An aspartate on a helix of the YdhG-like domain-containing protein from Winkia marks the site studied here, where side chains from two loops of a nanobody meet around its negative charge. All structures and changes in binding described below are computed predictions, and none has been measured.

Target sequence: MADISIFKDFIASVSEGEARDSYAGLLEWVATKFPELEPVIKWNKPMFLLDGTFIFGLYAATKHMSVAVEKNIFEQFLPKIEQAGYTHGKKLFRIRYDQETNYDLLEEILRAQIEDKRGLDRFWK

Starting nanobody: QLQLVESGGGLVQAGGSMRLSCAASRNIYFSSMGWHRQAPGKQRELVAKIYVDSIEYADSVKGRFTISRDNTKNTVYLQMNSLKVEDTAVYYCAATASSFLPPYWGQGTQVTVSS

Structure prediction before any mutation:
């Protein structure tokens, strides 16, 4: 079982119930499914790193959580992100707490980020 | 809120089998789902737990009980075989979105194993 206690205050800041369950559940799922990733707080945001490089960020808002990845991977997956029904900005997409979380898509994105970043030594690409 | 409704309990002869079901009111893909039981005068104890790719059983039920889930129905199951009188208890479904959050509990279903 992966330890995400570093994120406890971020989890507590989300409304109890469906929102907190979705946010905490997704953070713990990432840590459990990808144990090679290091959970960290950077710029007051929850993030997961591979050997010091940025892989995945999950930022809570009132009604949604924002998924942050690198722009190249975001653009690669944009058709699938839209097909899943998620709204997006230029390199973030949003999962509303009352929407179904597409774990299969998230797994694809995370694996692509990990492979794209393997062997790199800079935080951002 | 997540609601959990157990079903399938009842009276069964020792050596028999029974299947419990737990229906969840919403998607439970990310949740740790499990079964606990409480015999009269005893503390509630873990029976079986399923999370992502892992399954855990109490030693007393290994080889006899099987936990499974059907995410399309938001349902988790407990198949209980080779039942013993000491398996008599109220069985509770539990779900936890994260190890740092309190679990949701069902109301329980009675399982009574007669000799």
């Amino acid at each position: 079982m992966a330890d995400i206690s570093i994120f406890k205050d971020f989890i507590a800041s989300v409304s109890e119930g469906e929102a907190r369950d979705s946010y905490a559940g997704l953070l713990e799922w990432v840590a459990t499914k990808f144990p090679e990733l290091e959970p960290v707080i950077k710029w007051n945001k929850p993030m997961f790193l591979l050997d010091g490089t940025f892989i995945f960020g999950l930022y809570a808002a009132t009604k949604h959580m924002s998924v942050a990845v690198e722009k190249n991977i975001f653009e690669q997956f944009l058709p699938k992100i839209e097909q899943a029904g998620y709204t997006h900005g230029k390199k973030l997409f949003r999962i509303r707490y009352d929407q179904e979380t597409n774990y299969d898509l998230l797994e694809e994105i995370l694996r692509a980020q990990i492979e794209d970043k393997r062997g790199l030594d800079r935080f951002w690409k | 809120q997540l609601q959990l409704v157990e079903s399938g309990g009842g009276l069964v002869q020792a050596g028999g089998s029974m299947r419990l079901s737990c229906a969840a009111s919403r998607n439970i893909y990310f949740s740790s789902m499990g079964w606990h039981r409480q015999a009269p005068g005893k503390q509630r104890e873990l029976v079986a737990k399923i999370y992502v790719d892992s399954i855990e059983y109490a030693d007393s039920v290994k080889g006899r009980f099987t936990i499974s889930r059907d995410n399309t129905k938001n349902t988790v199951y407990l198949q209980m075989n080779s039942l013993k009188v000491e398996d008599t208890a109220v069985y509770y479904c539990a779900a936890t979105a994260s190890s740092f959050l309190p679990p949701y509990w069902g109301q329980g279903t009675q399982v009574t194993v007669s000799s």

Numbering runs sequentially along each chain, without an antibody scheme. The aspartate is target D21. It forms a salt bridge with binder R26 in CDR1, and meets A97 and Y104 in CDR3. Other CDR3 residues reach target I4, S5, R20, A24 and E28, while binder Y29 and F30 lie against target Y103. Each trial makes one or more swaps in the template, the best nanobody so far.

## Trial 1: S98M + L101I

The CDR3 swaps S98M + L101I come out far behind in the prediction. In the template, S98 hydrogen bonds to target E28 and touches A24, while L101 rests on target R20 and A24. The variant cannot be placed reliably on the target. A longer side chain at 98 or branching near the backbone at 101 may disturb the fit, but their effects cannot be separated.

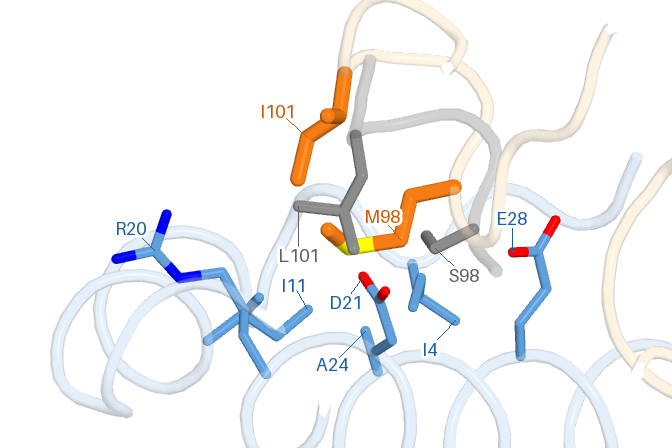
S98M + L101I, with old side chains in gray, new ones in orange, and target residues including R20, A24 and E28 in blue. Here and below, any dashes link polar atoms that lie close in one sampled model; the text goes by what most predictions agree on, which may be fewer bonds.

## Trial 2: S99G

S99G leaves predicted binding about the same, and the template stays. This CDR3 serine hydrogen bonds to target E28 through both backbone and side chain. Glycine keeps the backbone bond, which suggests that the hydroxyl adds little.

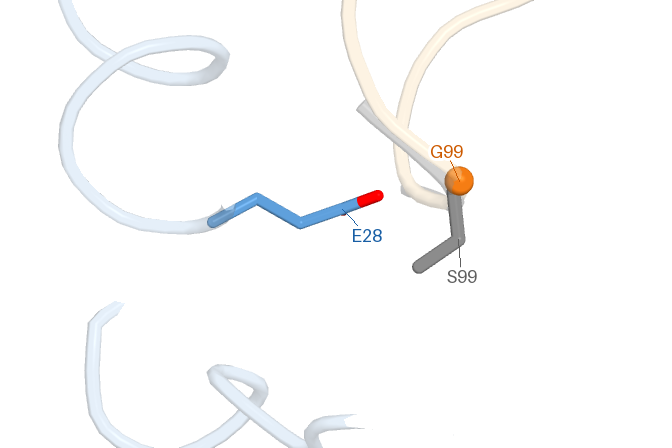
S99G beside target E28.

## Trial 3: Y104N

With Y104N, the nanobody is less likely to bind, by the model. The tyrosine lies against target D21 and hydrogen bonds to it, whereas asparagine only grazes it. An amide can also donate a hydrogen bond, but this one is probably too short to replace the ring and its hydroxyl.

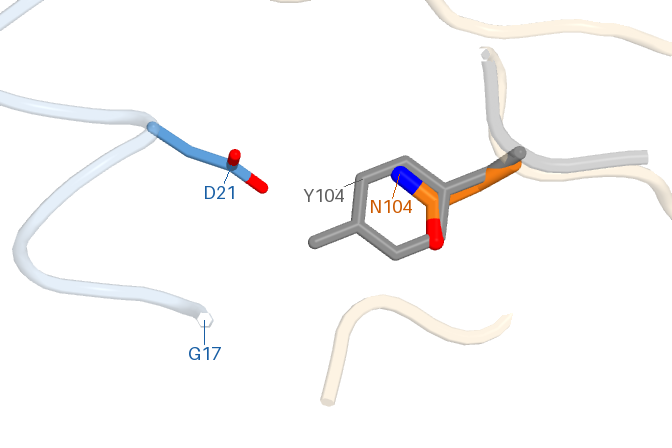
Y104N near target G17 and D21.

## Trial 4: L101I + Y104E

L101I + Y104E gives a large predicted loss. The template's L101 covers target R20 and A24 and its Y104 bonds to D21, but no dependable complex emerges for the variant. Glutamate would plausibly be repelled by D21. L101I is also suspect, having now appeared in two unfavorable pairs, though never alone.

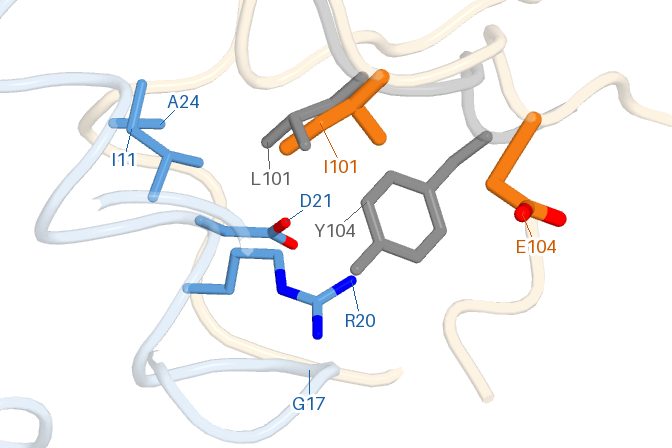
L101I + Y104E with target residues including R20, D21 and A24.

## Trial 5: F30I + V52L

F30I + V52L comes out far ahead in the prediction and becomes the template. In CDR1, F30 touched only target Y103, while isoleucine also reaches G25 and W29. In CDR2, valine scarcely met target W29, while the longer leucine settles against W29 and T32. Binder R26 also adds close contact with D21. Covering the large nonpolar tryptophan is a likely source of the gain, which belongs to the two swaps together.

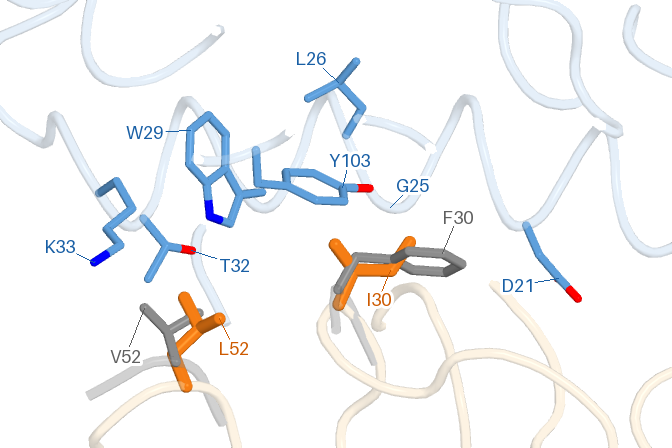
F30I + V52L among target residues including G25, W29, T32 and Y103.

## Trial 6: Y29G + Y104L

Y29G + Y104L is computed to be strongly unfavorable. In the new template, binder Y29 hydrogen bonds to target W29 and leans on W29 and Y103, while Y104 holds target D21. Neither replacement keeps a stable contact, and packing also lapses between R26 and target D21 and between I30 and target G25. Removing both tyrosines appears to loosen the surrounding interface.

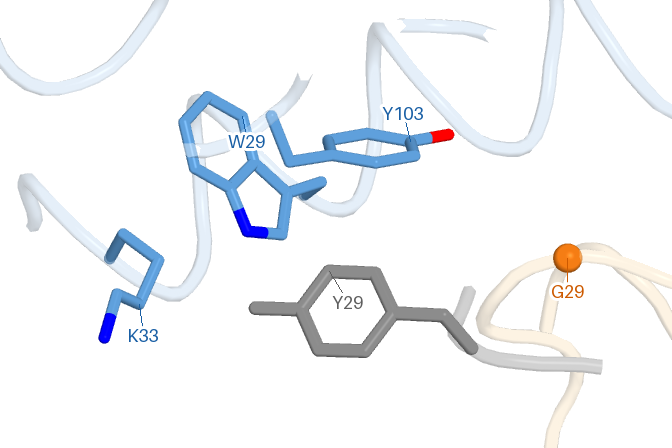
Y29G near target W29, K33 and Y103.

## Trial 7: S98R + S99N

A large predicted loss follows S98R + S99N. Both serines hydrogen bond to target E28 in the template, S99 through its backbone, and S98 also touches A24. The variant's position is too uncertain to read contacts from. Although arginine complements glutamate in charge, it may be too bulky to sit so near the helix.

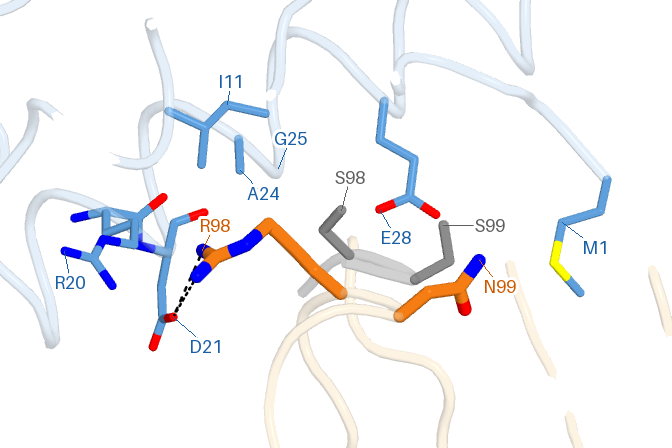
S98R + S99N with target residues including D21, A24 and E28.

## Trial 8: S31Y + Y51D

S31Y + Y51D falls far behind in the prediction. Binder S31 had no lasting contact, and tyrosine there reaches target D21 and hydrogen bonds to it. In CDR2, Y51 lay across target M1 and T32, whereas aspartate only bonds to the M1 backbone. R26 loses its packing against target D21, and S99 its backbone bond to E28. These losses may outweigh whatever Y31 adds.

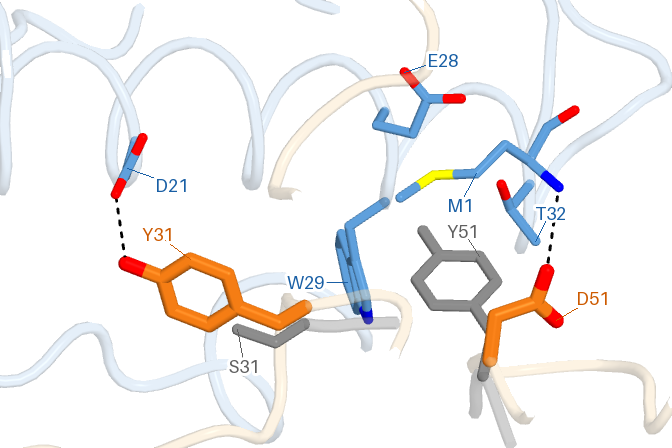
S31Y + Y51D with target residues including M1, D21 and T32.

## Trial 9: S98A

S98A is computed to be about neutral and is not carried forward. Alanine stays against target A24 but cannot hydrogen bond to E28, and binder F100 slips off target S5. Set beside the methionine and arginine variants, each of which carried another swap, this suggests that small size matters more at 98 than the hydroxyl.

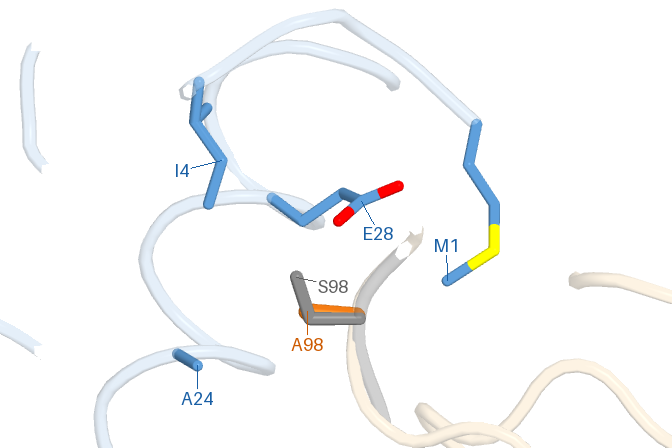
S98A near target M1, I4, A24 and E28.

## Trial 10: T96A + A97R

T96A + A97R makes binding less likely, by the model. Position 96 has no regular target partner before or after, and arginine at 97 touches D21 as alanine did. R26 gains a salt bridge to target E18 but loses packing against D21, while L52 reaches target K33 and L101 reaches D21. These contacts do not readily explain the loss.

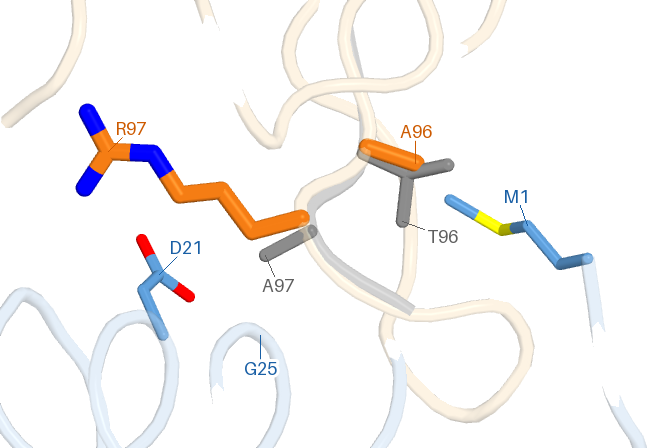
T96A + A97R near target M1, D21 and G25.

## Trial 11: R26H + I30L

The CDR1 pair R26H + I30L brings a large predicted loss. Histidine still touches target E18 but gives up arginine's salt bridge and packing with D21. Leucine keeps target W29 while losing isoleucine's contacts with G25 and Y103. Either swap could be costly, since histidine is shorter than arginine and mostly uncharged, and leucine branches differently from isoleucine.

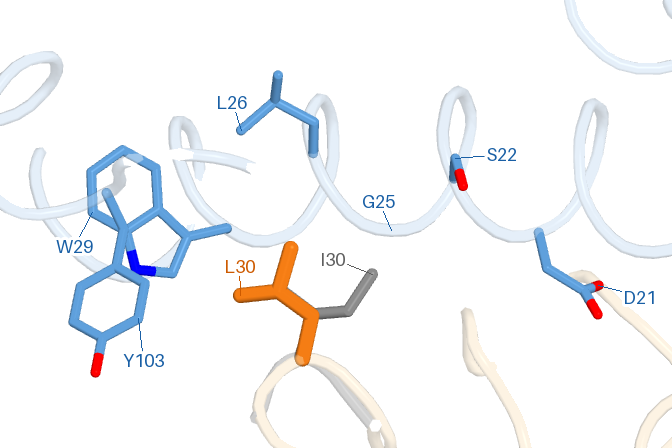
I30L among target residues including G25, W29 and Y103.

## Trial 12: F100L

F100L yields a predicted gain and joins the template. Phenylalanine at this CDR3 position rested on target I4 and S5. Leucine keeps both and also reaches K8, while binder L52 gains contact with target K33. The smaller, branched side chain may fit this junction of loop and helix better than a flat ring.

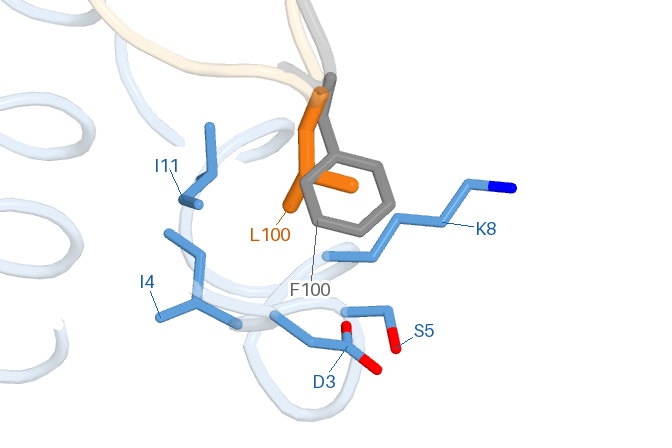
F100L with target residues including I4, S5 and K8.

## Trial 13: Y29W

Y29W comes out behind in the prediction. The binder's new tryptophan still meets target Y103, but loses the hydrogen bond and packing that tyrosine made with the target's own W29. An aromatic ring alone seems insufficient here, and tyrosine's shape and hydroxyl probably both count.

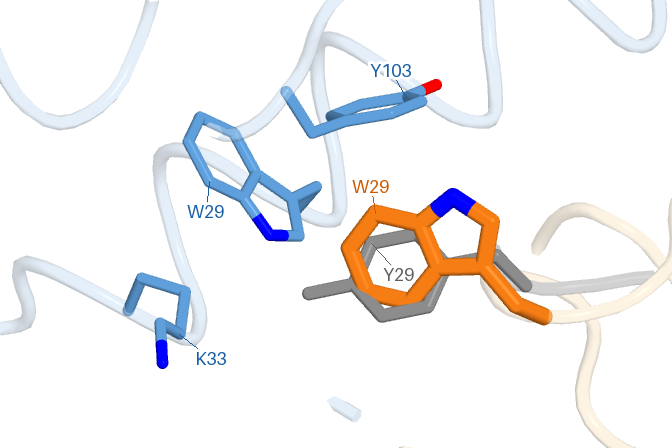
The binder swap Y29W beside target W29, K33 and Y103.

## Trial 14: L52Y

L52Y is computed to be unfavorable. Tyrosine retains leucine's contacts with target W29 and T32 but not K33, and binder Y29 loses its hydrogen bond to target W29. With valine making little contact earlier, leucine looks like the size that reaches this patch without disturbing a neighbor.

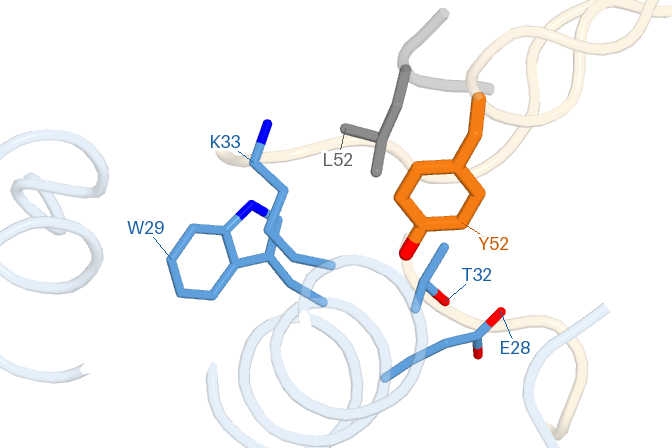
L52Y beside target E28, W29, T32 and K33.

## Trial 15: S31Y + S99Y

With S31Y + S99Y the nanobody is more likely to bind, by the model, and both swaps are carried forward. Y31 again adds packing and a hydrogen bond to target D21 where serine made no stable contact. Y99 only brushes target M1 and E28, giving up serine's packing and hydrogen bonds there, and S98 and L101 both leave target A24. The contacts point to Y31 as the source of the gain, although neither swap is tested alone.

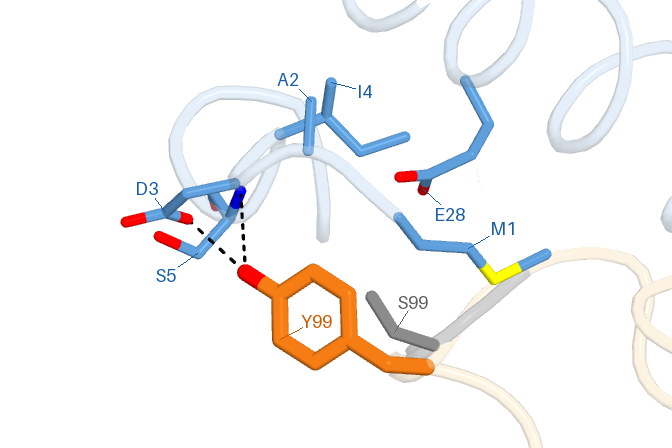
S99Y near target residues including M1, I4 and E28.

## Trial 16: Y51D

Y51D by itself produces a large predicted loss. In this template the tyrosine covers target M1 and T32 and hydrogen bonds to the W29 backbone, and aspartate holds none of these. Binder Y29, S32 and L52 lose packing against target W29, M1 and T32, respectively. New contacts from S98 to target A24 and from Y99 to I4 do not compensate. The ring probably supports its neighbors, and its removal could account for trial 8.

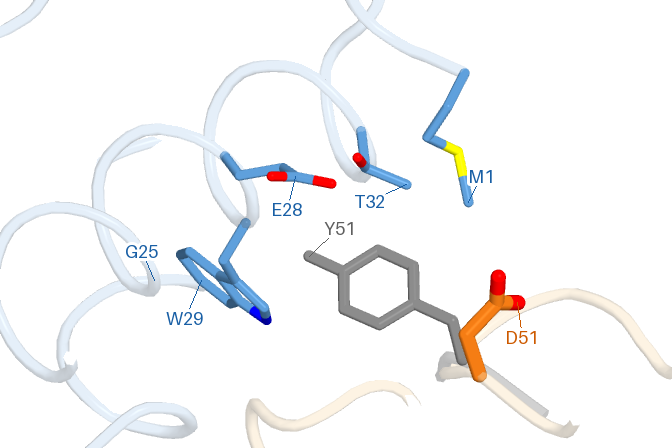
Y51D with target residues including M1, W29 and T32.

## Trial 17: A97V + Y99V

A97V + Y99V finishes about level in the prediction, so the template stands. V97 adds target A24 to alanine's contact with D21, while V99 drops tyrosine's faint contacts with M1 and E28. L101 gains target I11, and S98 loses its bond to E28. Small effects may cancel, and the side chain at 99 again appears to matter little.

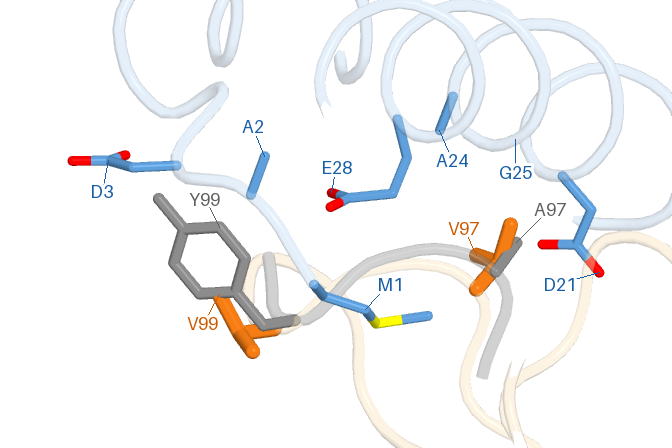
A97V + Y99V with target residues including M1, D21, A24 and E28.

## Trial 18: R26T + Y29W

R26T + Y29W lands behind the template in the prediction. Threonine loses arginine's contact with target E18 and its salt bridge to D21, and tryptophan again keeps only target Y103. Elsewhere, contacts with target M1 and K8 lapse, while others form with W29, A24 and I4. Because Y29W was already unfavorable alone, the cost of R26T remains uncertain.

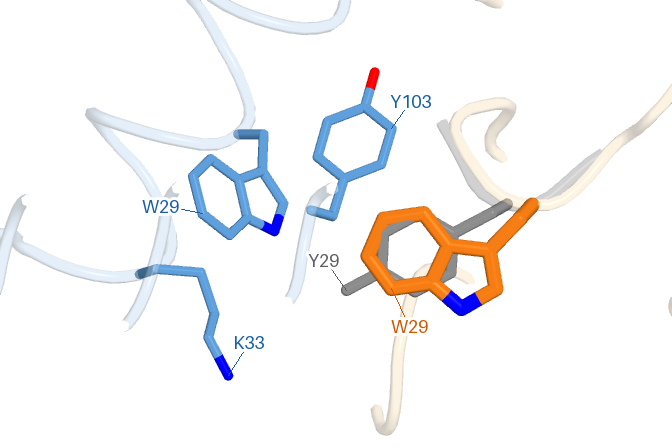
Y29W in the binder, shown with target W29, K33 and Y103.

The best design overall comes from trial 15. It carries F30I + S31Y + V52L + S99Y + F100L and comes out far ahead of the start in the prediction, with a confidently modelled interface.

Final nanobody: QLQLVESGGGLVQAGGSMRLSCAASRNIYIYSMGWHRQAPGKQRELVAKIYLDSIEYADSVKGRFTISRDNTKNTVYLQMNSLKVEDTAVYYCAATASYLLPPYWGQGTQVTVSS

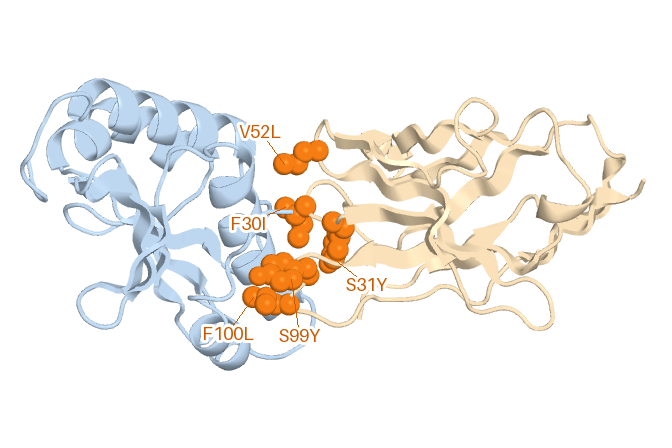
The whole final complex, with the target in pale blue, the binder in pale orange, and side chains that differ from the start as orange spheres.

Against this target, the predictions favor a binder that surrounds D21 with a positive charge and hydrogen bond donors, here arginine at 26 and tyrosines at 31 and 104. Around target W29, T32 and Y103, they favor tyrosines at binder positions 29 and 51, together with isoleucine at 30 and leucine at 52. Shape appears to count in this patch, since even tryptophan for tyrosine is a predicted loss. In CDR3, leucine at 100 suits target I4, S5 and K8, position 98 accepts serine or alanine, and 99 tolerates varied side chains.

The predictions argue against aspartate at binder position 51, shorter replacements for Y104, and larger rings at 29 or 52. On the weaker evidence of paired swaps, they also discourage long side chains at 97 and 98, isoleucine at 101, leucine at 30, and giving up the arginine at 26.